# Mutating a minibinder against an immunity protein 35 domain-containing protein

The target is an immunity protein 35 domain-containing protein, possibly a single domain of a longer chain. Its binding site spans helix, strand and loop, and the binder is a 63-residue minibinder.

Target sequence: MTTRDDGGLSQAIAQFHSIVEMVSALRKAENNRDDDATDKARQAIEDDALSVEVRTGWFNPYSRDADRAPAEYCILLCTGGPAVRIVGNLSEHCEPESAVIEYQDWFKPWTRWIPGNSHNVESILLDYARIFHFGE

Starting binder sequence: DRYDYYKVMEYLKKSDDPDFKFAYDFMSKNGYDGLSRESLIKKIAKILPNPEDLDEVIRVVLQ

Predicted structure:
């Protein structure tokens, strides 16, 4: 039996808590200058996401100087029922410069979610997102 | 391992369960054929939220 209204926020909470744990492990490993723990923490993050996608911004198709670089990114965290993702903007060097978590329930648009108990939500999401490659 | 991936994909493809059909399509597009067994199971867990479905597919991997 498929429920159509019950999972997106709960999944967003679960995925965010998992991200906090992975980023905490990464930050601790880096602060200790522990190369093996750092590699392990980075690998855990790389293995966590289901997919990574990018898209370009608007550009002039008649200009050979038009910038066709990726401008936005999407990291999918779970799907197959409710879905959860991180989305944001990319710098001119294809590095994440913003991050927000979103969830999607059946038949509903993506909904932005900001965890209420974290003062550093975007910083945590950015540390996670920067592990991935988005271009160039 | 690549062998595990293809065992899972054949099992998902043969099912008439719409959740397994969705999982097959998603995994085909995202190229999970190089993952370790542990990593593959973690991906499947994020694509098949029903625990009974997940357990069914894990049994295929362990054969």
């Amino acid at each position: 039996m498929t429920t159509r209204d019950d999972g997106g926020l709960s999944q967003a909470i679960a995925q965010f808590h998992s991200i906090v744990e992975m980023v905490s492990a990464l930050r601790k490993a880096e602060n200790n200058r522990d190369d093996d723990a750092t590699d392990k923490a980075r690998q855990a993050i790389e293995d966590d996401a289901l997919s990574v996608e990018v898209r370009t911004g608007w550009f002039n198709p008649y200009s050979r100087d038009a910038d066709r670089a990726p401008a936005e990114y999407c990291i999918l965290l779970c799907t197959g029922g409710p879905a959860v993702r991180i989305v944001g903007n990319l710098s001119e060097h294809c590095e994440p410069e913003s991050a927000v978590i979103e969830y999607q329930d059946w038949f509903k648009p993506w909904t932005r979610w900001i965890p209420g108990n974290s003062h550093n939500v975007e910083s945590i999401l950015l540390d996670y997102a920067r592990i991935f490659h988005f271009g160039e | 391992d690549r062998y595990d991936y293809y065992k899972v994909m054949e099992y998902l493809k043969k099912s008439d369960d719409p959740d397994f059909k969705f999982a097959y399509d998603f995994m085909s597009k995202n190229g999970y054929d190089g993952l370790s067994r542990e990593s593959l199971i973690k991906k499947i867990a994020k694509i098949l939220p029903n625990p009974e479905d997940l357990d069914e597919v894990i049994r295929v991997v362990l054969q």

On the target, the site comprises the helical residues Q15, E46, D47 and D48, the strand residues L50, S51, L76, L77 and C78, and the loop residues A49, T79, G80 and G81. The binder faces it with F22 and F26 from helix 2, with K43, K46 and I47 from helix 3, and with Y32 and P49 from loops.

All structures and binding effects described here are computed predictions rather than measurements. Each variant is made from, and compared with, the working design, meaning the best design so far.

## L35->D

L35->D is predicted to impair binding severely. Binder L35 lies in a loop and makes no steady contact with the target, yet the variant cannot be placed reliably on the site. Target contacts do not explain this; perhaps replacing leucine with a charged residue disturbs the binder's own packing.

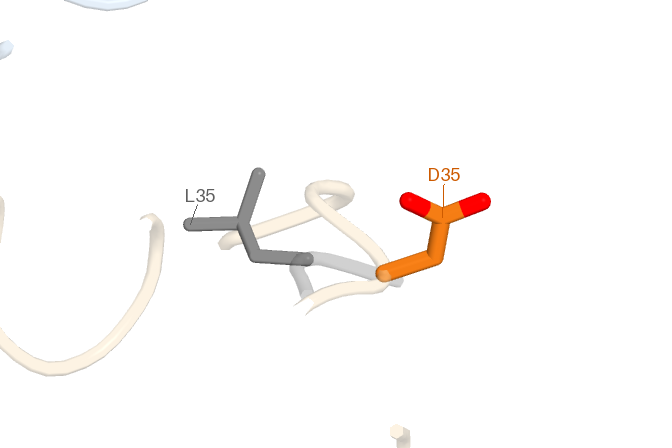
L35->D laid onto the earlier design's pose, with the old side chain gray and the new one orange; target residues, blue in close-ups, are too distant to appear here. Each close-up shows one of several predicted models, with close polar atoms joined by dashes; a bond that most other predictions lack is treated as absent in the text.

## F22->V/N30->D

Predicted binding is greatly reduced by F22->V/N30->D. On binder helix 2, F22 rests against target T79 and G80, while N30 grazes target L50 and S51. The variant has no dependable bound structure. Valine may be too short to replace the ring, or the new charge may be unwelcome, but the two effects cannot be separated.

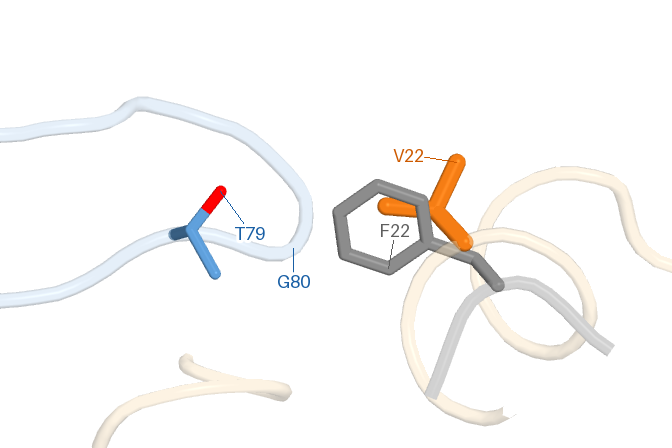
F22->V beside target T79 and G80.

## S39->E

S39->E sharply reduces predicted binding. The original serine, on binder helix 3, just brushes target D47, and with glutamate no convincing complex emerges. Repulsion between neighboring carboxylates is a plausible cause.

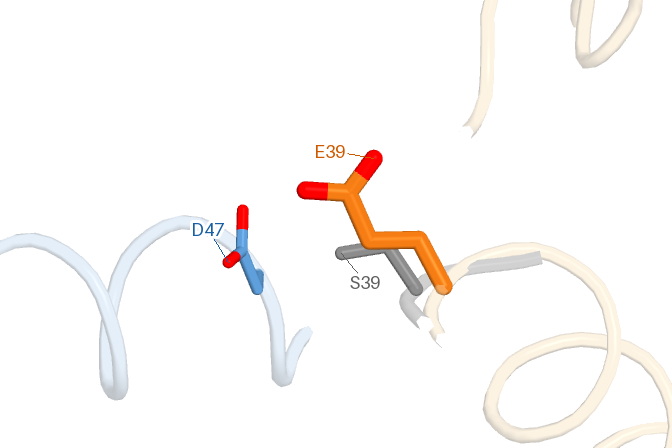
S39->E next to target D47.

## K46->L

K46->L is predicted to impair binding greatly. From binder helix 3, K46 hydrogen-bonds to target Q15 and to the backbone of D48 and L77. It also forms a salt bridge with target D48, packs against D48, L50 and C78, and makes a backbone-to-backbone hydrogen bond with T79.

The leucine variant's position on the target is uncertain. Leucine offers hydrocarbon but no charged amino group, so the loss of lysine's polar network is the likely problem.

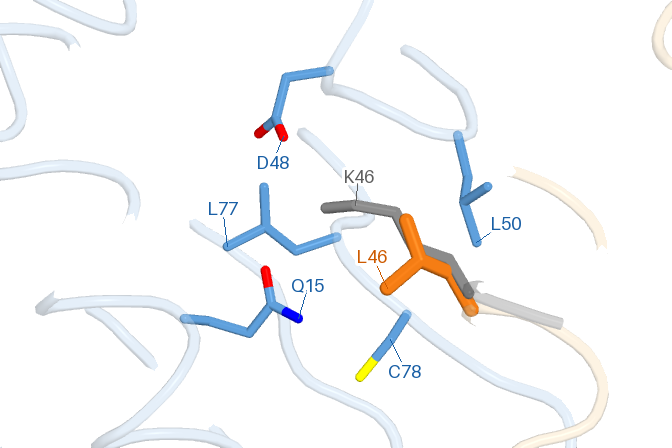
K46->L among target Q15, D48, L50, L77 and C78.

## F26->N

With F26->N, predicted binding falls steeply. The phenylalanine on binder helix 2 covers target L50, L76 and T79, a largely nonpolar patch. Asparagine yields no reliable binding arrangement, probably because a short polar amide is a poor substitute for a broad hydrophobic ring.

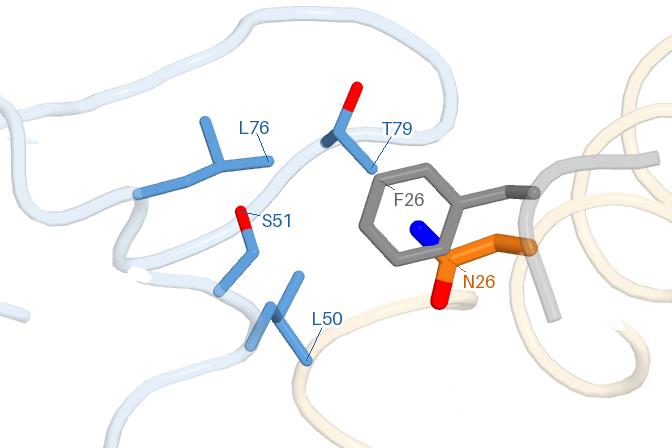
F26->N with target L50, S51, L76 and T79.

## F26->S

F26->S is predicted to impair binding severely. Once more the ring's contacts with target L50, L76 and T79 give way to an ill-defined complex. Serine is smaller still than asparagine, and together the results suggest that this patch needs nonpolar bulk.

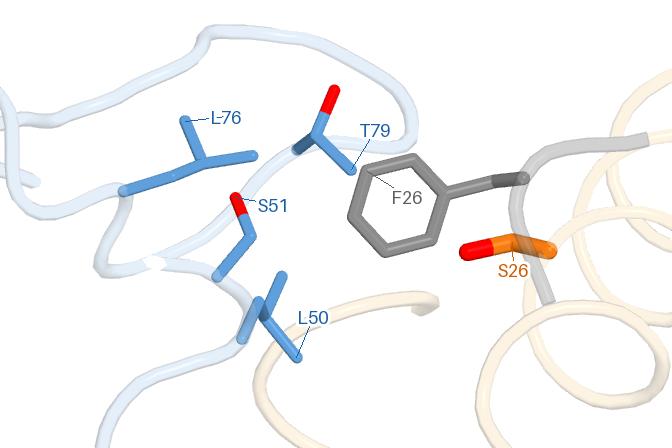
F26->S facing target L50, S51, L76 and T79.

## N30->Q

N30->Q is predicted to improve binding. At this position on binder helix 2, both amides only skim target L50 and S51, although glutamine is a methylene longer. The contact changes occur elsewhere: binder D19 gains a salt bridge with target R4, binder I47 now packs against target T79, and binder K46 stops packing against target D48 while keeping their salt bridge.

A small shift in how the binder sits may be responsible, since the local contacts do not explain the gain. Q30 enters the working design.

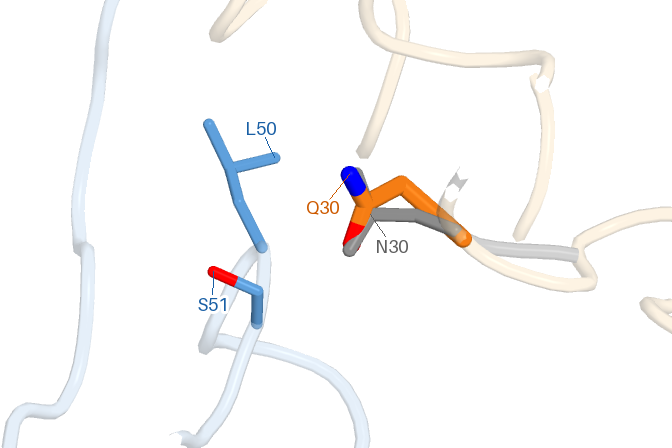
N30->Q near target L50 and S51.

## K46->R

Predicted binding is strongly reduced by K46->R. Arginine retains the binder lysine's hydrogen bonds and its salt bridge with target D48, and even adds packing against D48. Elsewhere, the bridge between binder D19 and target R4 disappears.

These contacts hardly account for so large a loss. The bulkier guanidinium group may fit less comfortably, which would mean that shape matters here as well as charge.

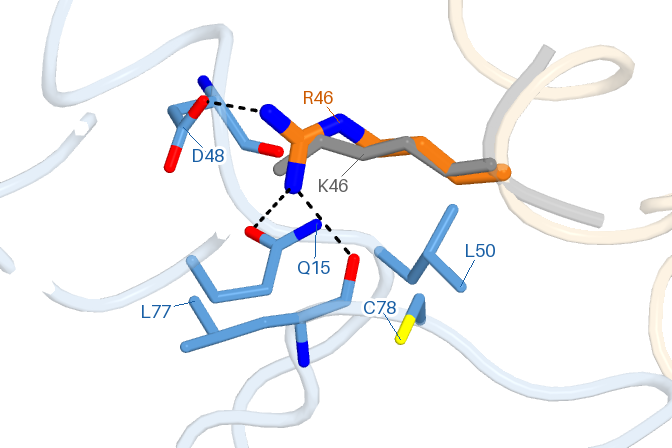
K46->R among target Q15, D48, L50, L77 and C78.

## D19->H/F22->I

D19->H/F22->I is predicted to impair binding greatly. Both mutations lie on binder helix 2. H19 trades the salt bridge with target R4 for a hydrogen bond, packs against target R4 and W106, and hydrogen-bonds to the backbone of G80. Binder I22 keeps contact with target G80 but exchanges T79 for W106.

New contacts therefore need not make a better design. The lost charge pair or the lost ring could contribute, but neither mutation is tested alone.

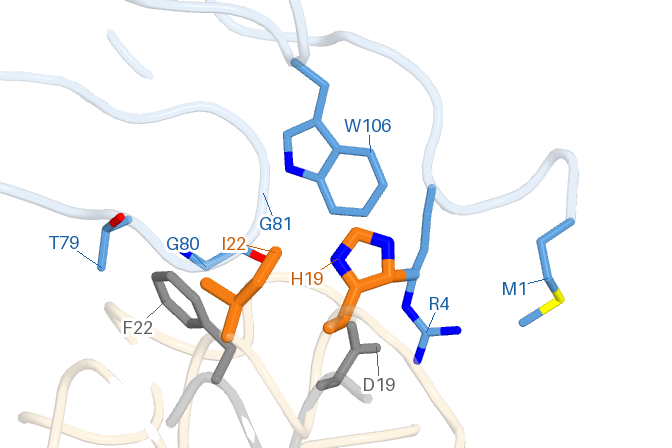
D19->H/F22->I with target M1, R4, T79, G80, G81 and W106.

## K43->L

K43->L brings a large reduction in predicted binding. K43, on binder helix 3, hydrogen-bonds to the backbone of target D47 and A49 and lies against L50. With leucine, no trustworthy complex is found. Its side chain cannot donate hydrogen bonds to backbone carbonyls, which suggests that nonpolar contact alone is insufficient here.

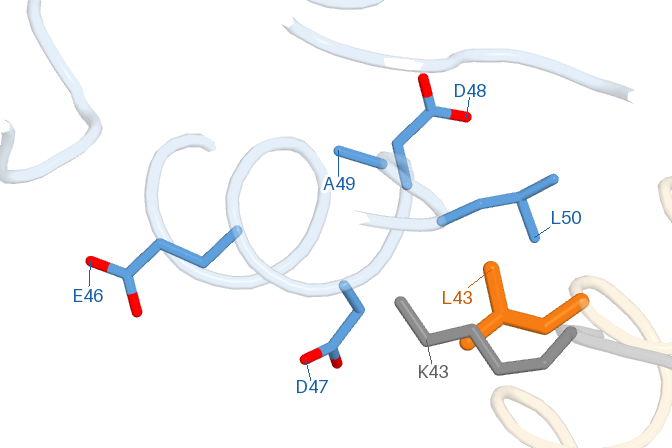
K43->L beside target E46, D47, D48, A49 and L50.

## P49->N

Predicted binding is essentially unchanged by P49->N. The binder's loop proline rests on target G80, whereas asparagine makes only glancing contact with target T79, G80, G81 and P82. The bridge from binder D19 to target R4 is also lost, so neither it nor the proline's packing appears essential. The working design keeps P49.

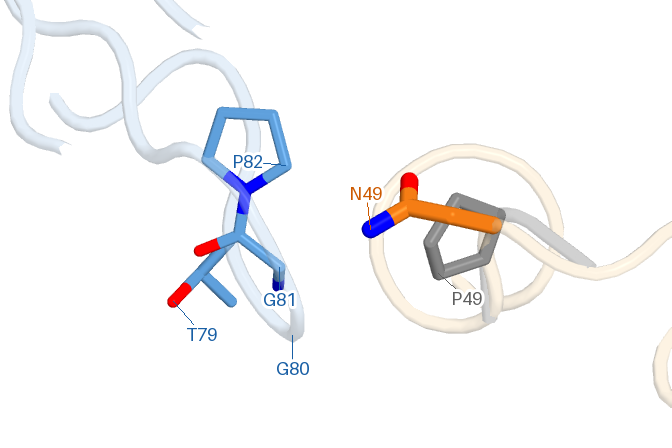
P49->N alongside target T79, G80, G81 and P82.

## F22->Q/S39->K

F22->Q/S39->K is predicted to impair binding. Binder Q22 only brushes target T79, G80 and W106, giving up the ring's packing. Binder S39, which hydrogen-bonds to target D47 in the working design, becomes a lysine that packs against D47 and forms a salt bridge with it. Binder D19 loses its bridge to target R4.

The new charge pair may fail to repay the loss of the ring, although the individual effects remain unknown.

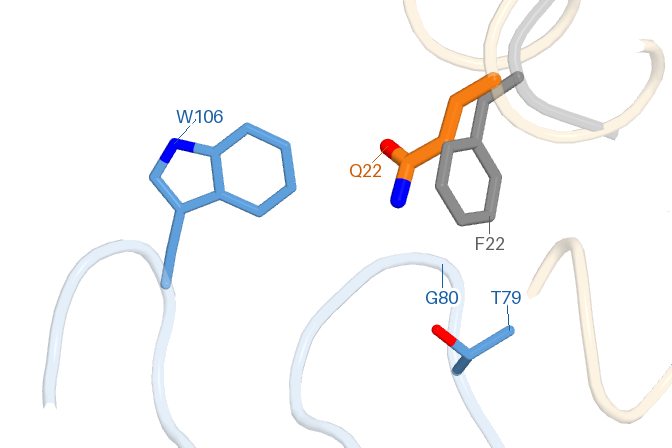
F22->Q with target T79, G80 and W106.

## S39->V

Predicted binding is improved by S39->V. Valine replaces the binder serine's hydrogen bond to target D47 with packing against the same residue, and the bridge from binder D19 to target R4 is lost.

A hydrogen bond near solvent often gains little because water competes for both partners, so a compact nonpolar contact may be worth more here. V39 joins Q30 in the working design.

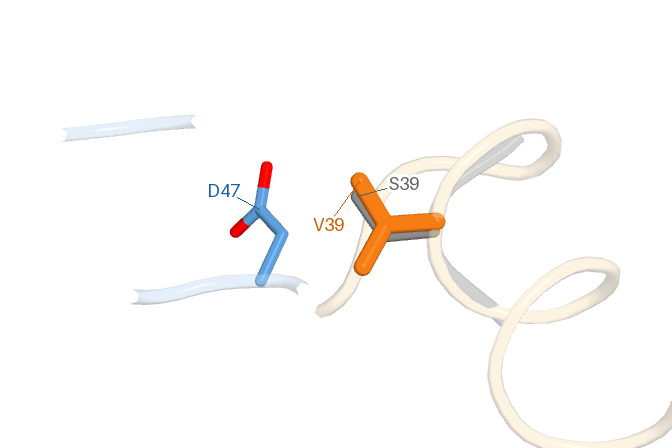
S39->V next to target D47.

## F26->H

F26->H is predicted to impair binding severely. Histidine keeps the binder's contact with target T79 but loses those with L50 and L76. A ring alone seems insufficient: the smaller, more polar imidazole probably cannot cover the leucines, in line with the asparagine and serine results.

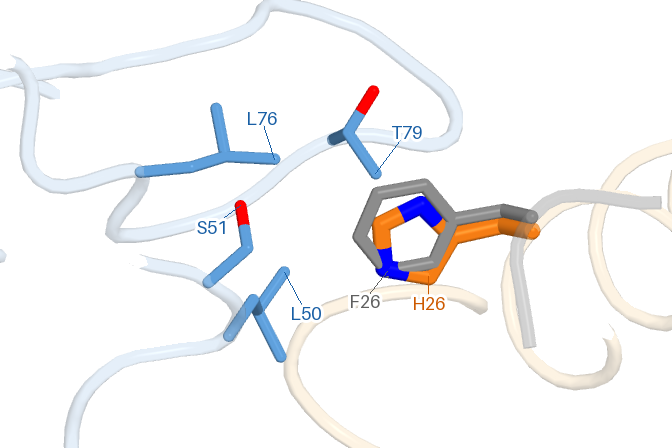
F26->H facing target L50, S51, L76 and T79.

## P49->S

P49->S leaves predicted binding about the same. The binder loop gives up its packing against target G80, and serine just reaches target P82. As with asparagine, a small polar residue appears to be tolerated without any advantage, and P49 stays.

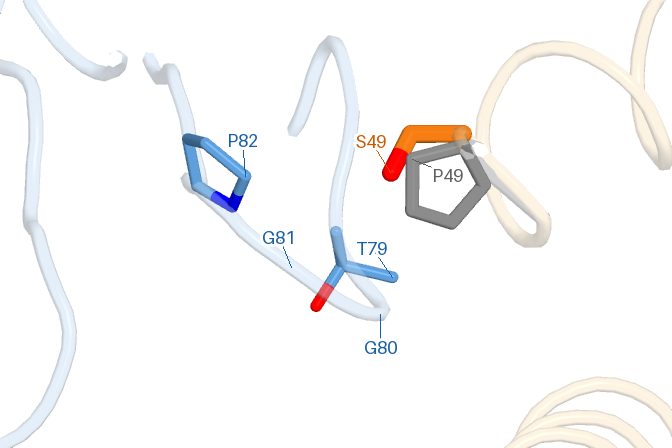
P49->S alongside target T79, G80, G81 and P82.

## F26->E/Y32->W

Predicted binding is greatly reduced with F26->E/Y32->W. In the working design, F26 covers target L50, L76 and T79, and the binder's loop residue Y32 hydrogen-bonds to the backbone of target L50. The variant has no well-defined placement.

Glutamate would bring charge to a nonpolar patch, while tryptophan is larger than tyrosine and lacks its hydroxyl. Earlier results make the loss of F26 a likely contributor, but the effect of W32 is unresolved.

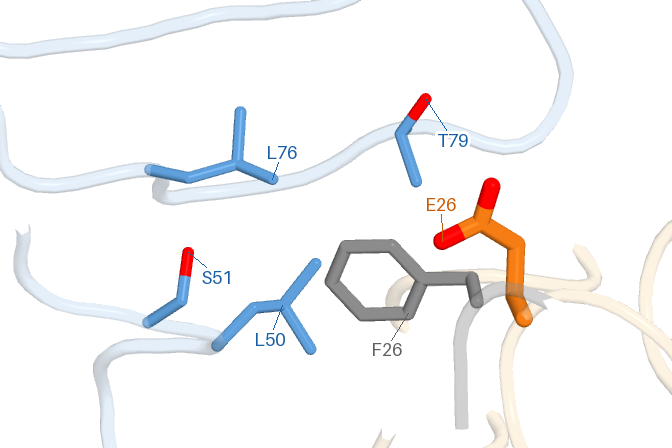
F26->E with target L50, S51, L76 and T79.

## Y32->I/P49->S

Y32->I/P49->S is predicted to impair binding strongly. Binder I32 makes no lasting target contact, so the hydrogen bond to the backbone of target L50 is gone. Binder S49 again leaves target G80 and grazes P82. Elsewhere, binder K46 regains packing against target D48, and binder I47 loses it against target T79.

Because P49->S alone makes little difference in this same working design, Y32->I is the probable cause, plausibly through the loss of tyrosine's reach and hydroxyl.

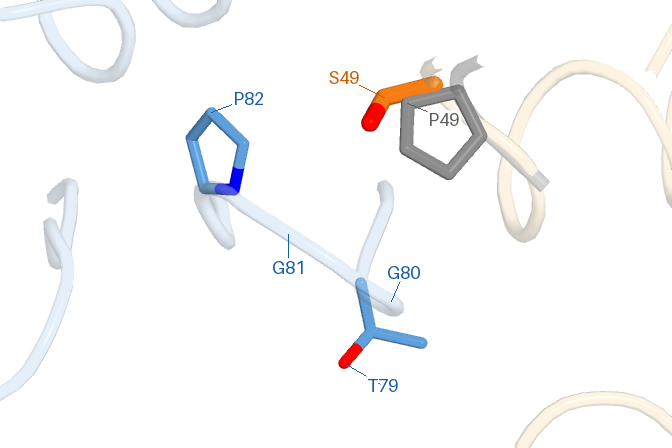
The P49->S mutation of this pair, with target T79, G80, G81 and P82.

## L12->M/I44->L

L12->M/I44->L is predicted to improve binding. Position 12 is on binder helix 1 and position 44 on helix 3, and neither has steady contact with the target before or after. Interface contacts thus offer no explanation. These conservative hydrophobic exchanges may adjust packing within the binder, but neither can be credited separately. Both are carried forward.

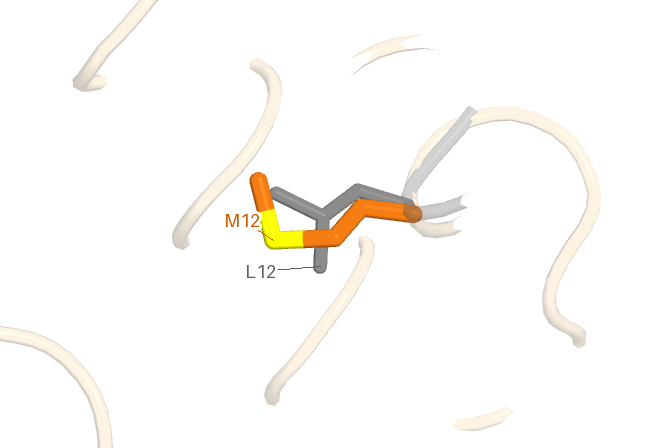
L12->M, with no target residue near enough to be drawn.

## The final design

The best design overall carries L12->M/N30->Q/S39->V/I44->L, and its predicted binding is greatly improved over the start. Its interface is modelled with confidence and retains the original F22, F26, Y32, K43, K46, I47 and P49.

Final binder sequence: DRYDYYKVMEYMKKSDDPDFKFAYDFMSKQGYDGLSREVLIKKLAKILPNPEDLDEVIRVVLQ

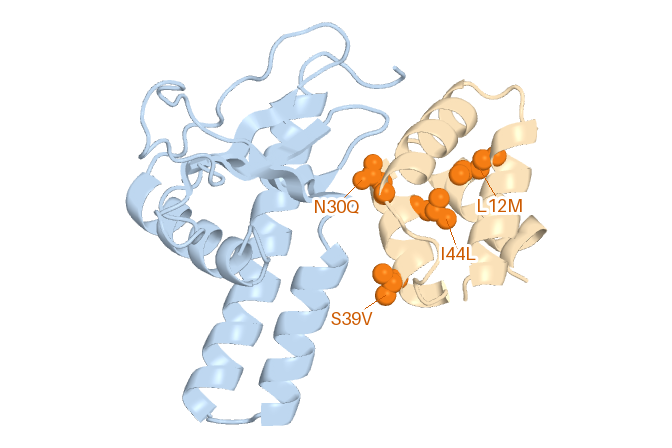
The whole final complex, with the target pale blue, the binder pale orange and the side chains that differ from the start as orange spheres.

## What this target wants from a binder

The predictions favor hydrophobic cover over target L50, L76 and T79, provided by phenylalanine at binder position 26 with I47 alongside. Phenylalanine at binder position 22 extends this cover to target G80 and seems worth keeping, although it is only ever changed in paired mutations.

Around that patch, they favor side chains that hydrogen-bond to the target's backbone: binder Y32 to target L50, binder K43 to target D47 and A49, and binder K46 to target D48 and L77. K46 also engages target Q15 and the charge of D48, and even arginine is a poor substitute.

Elsewhere in the binder, the predictions favor valine at 39, glutamine at 30, leucine at 35, and M12 together with L44, while position 49 accepts proline, asparagine or serine. They argue against smaller polar residues at 26, leucine in place of either interface lysine, acidic residues at 35 or 39, and, probably, removal of the tyrosine at 32.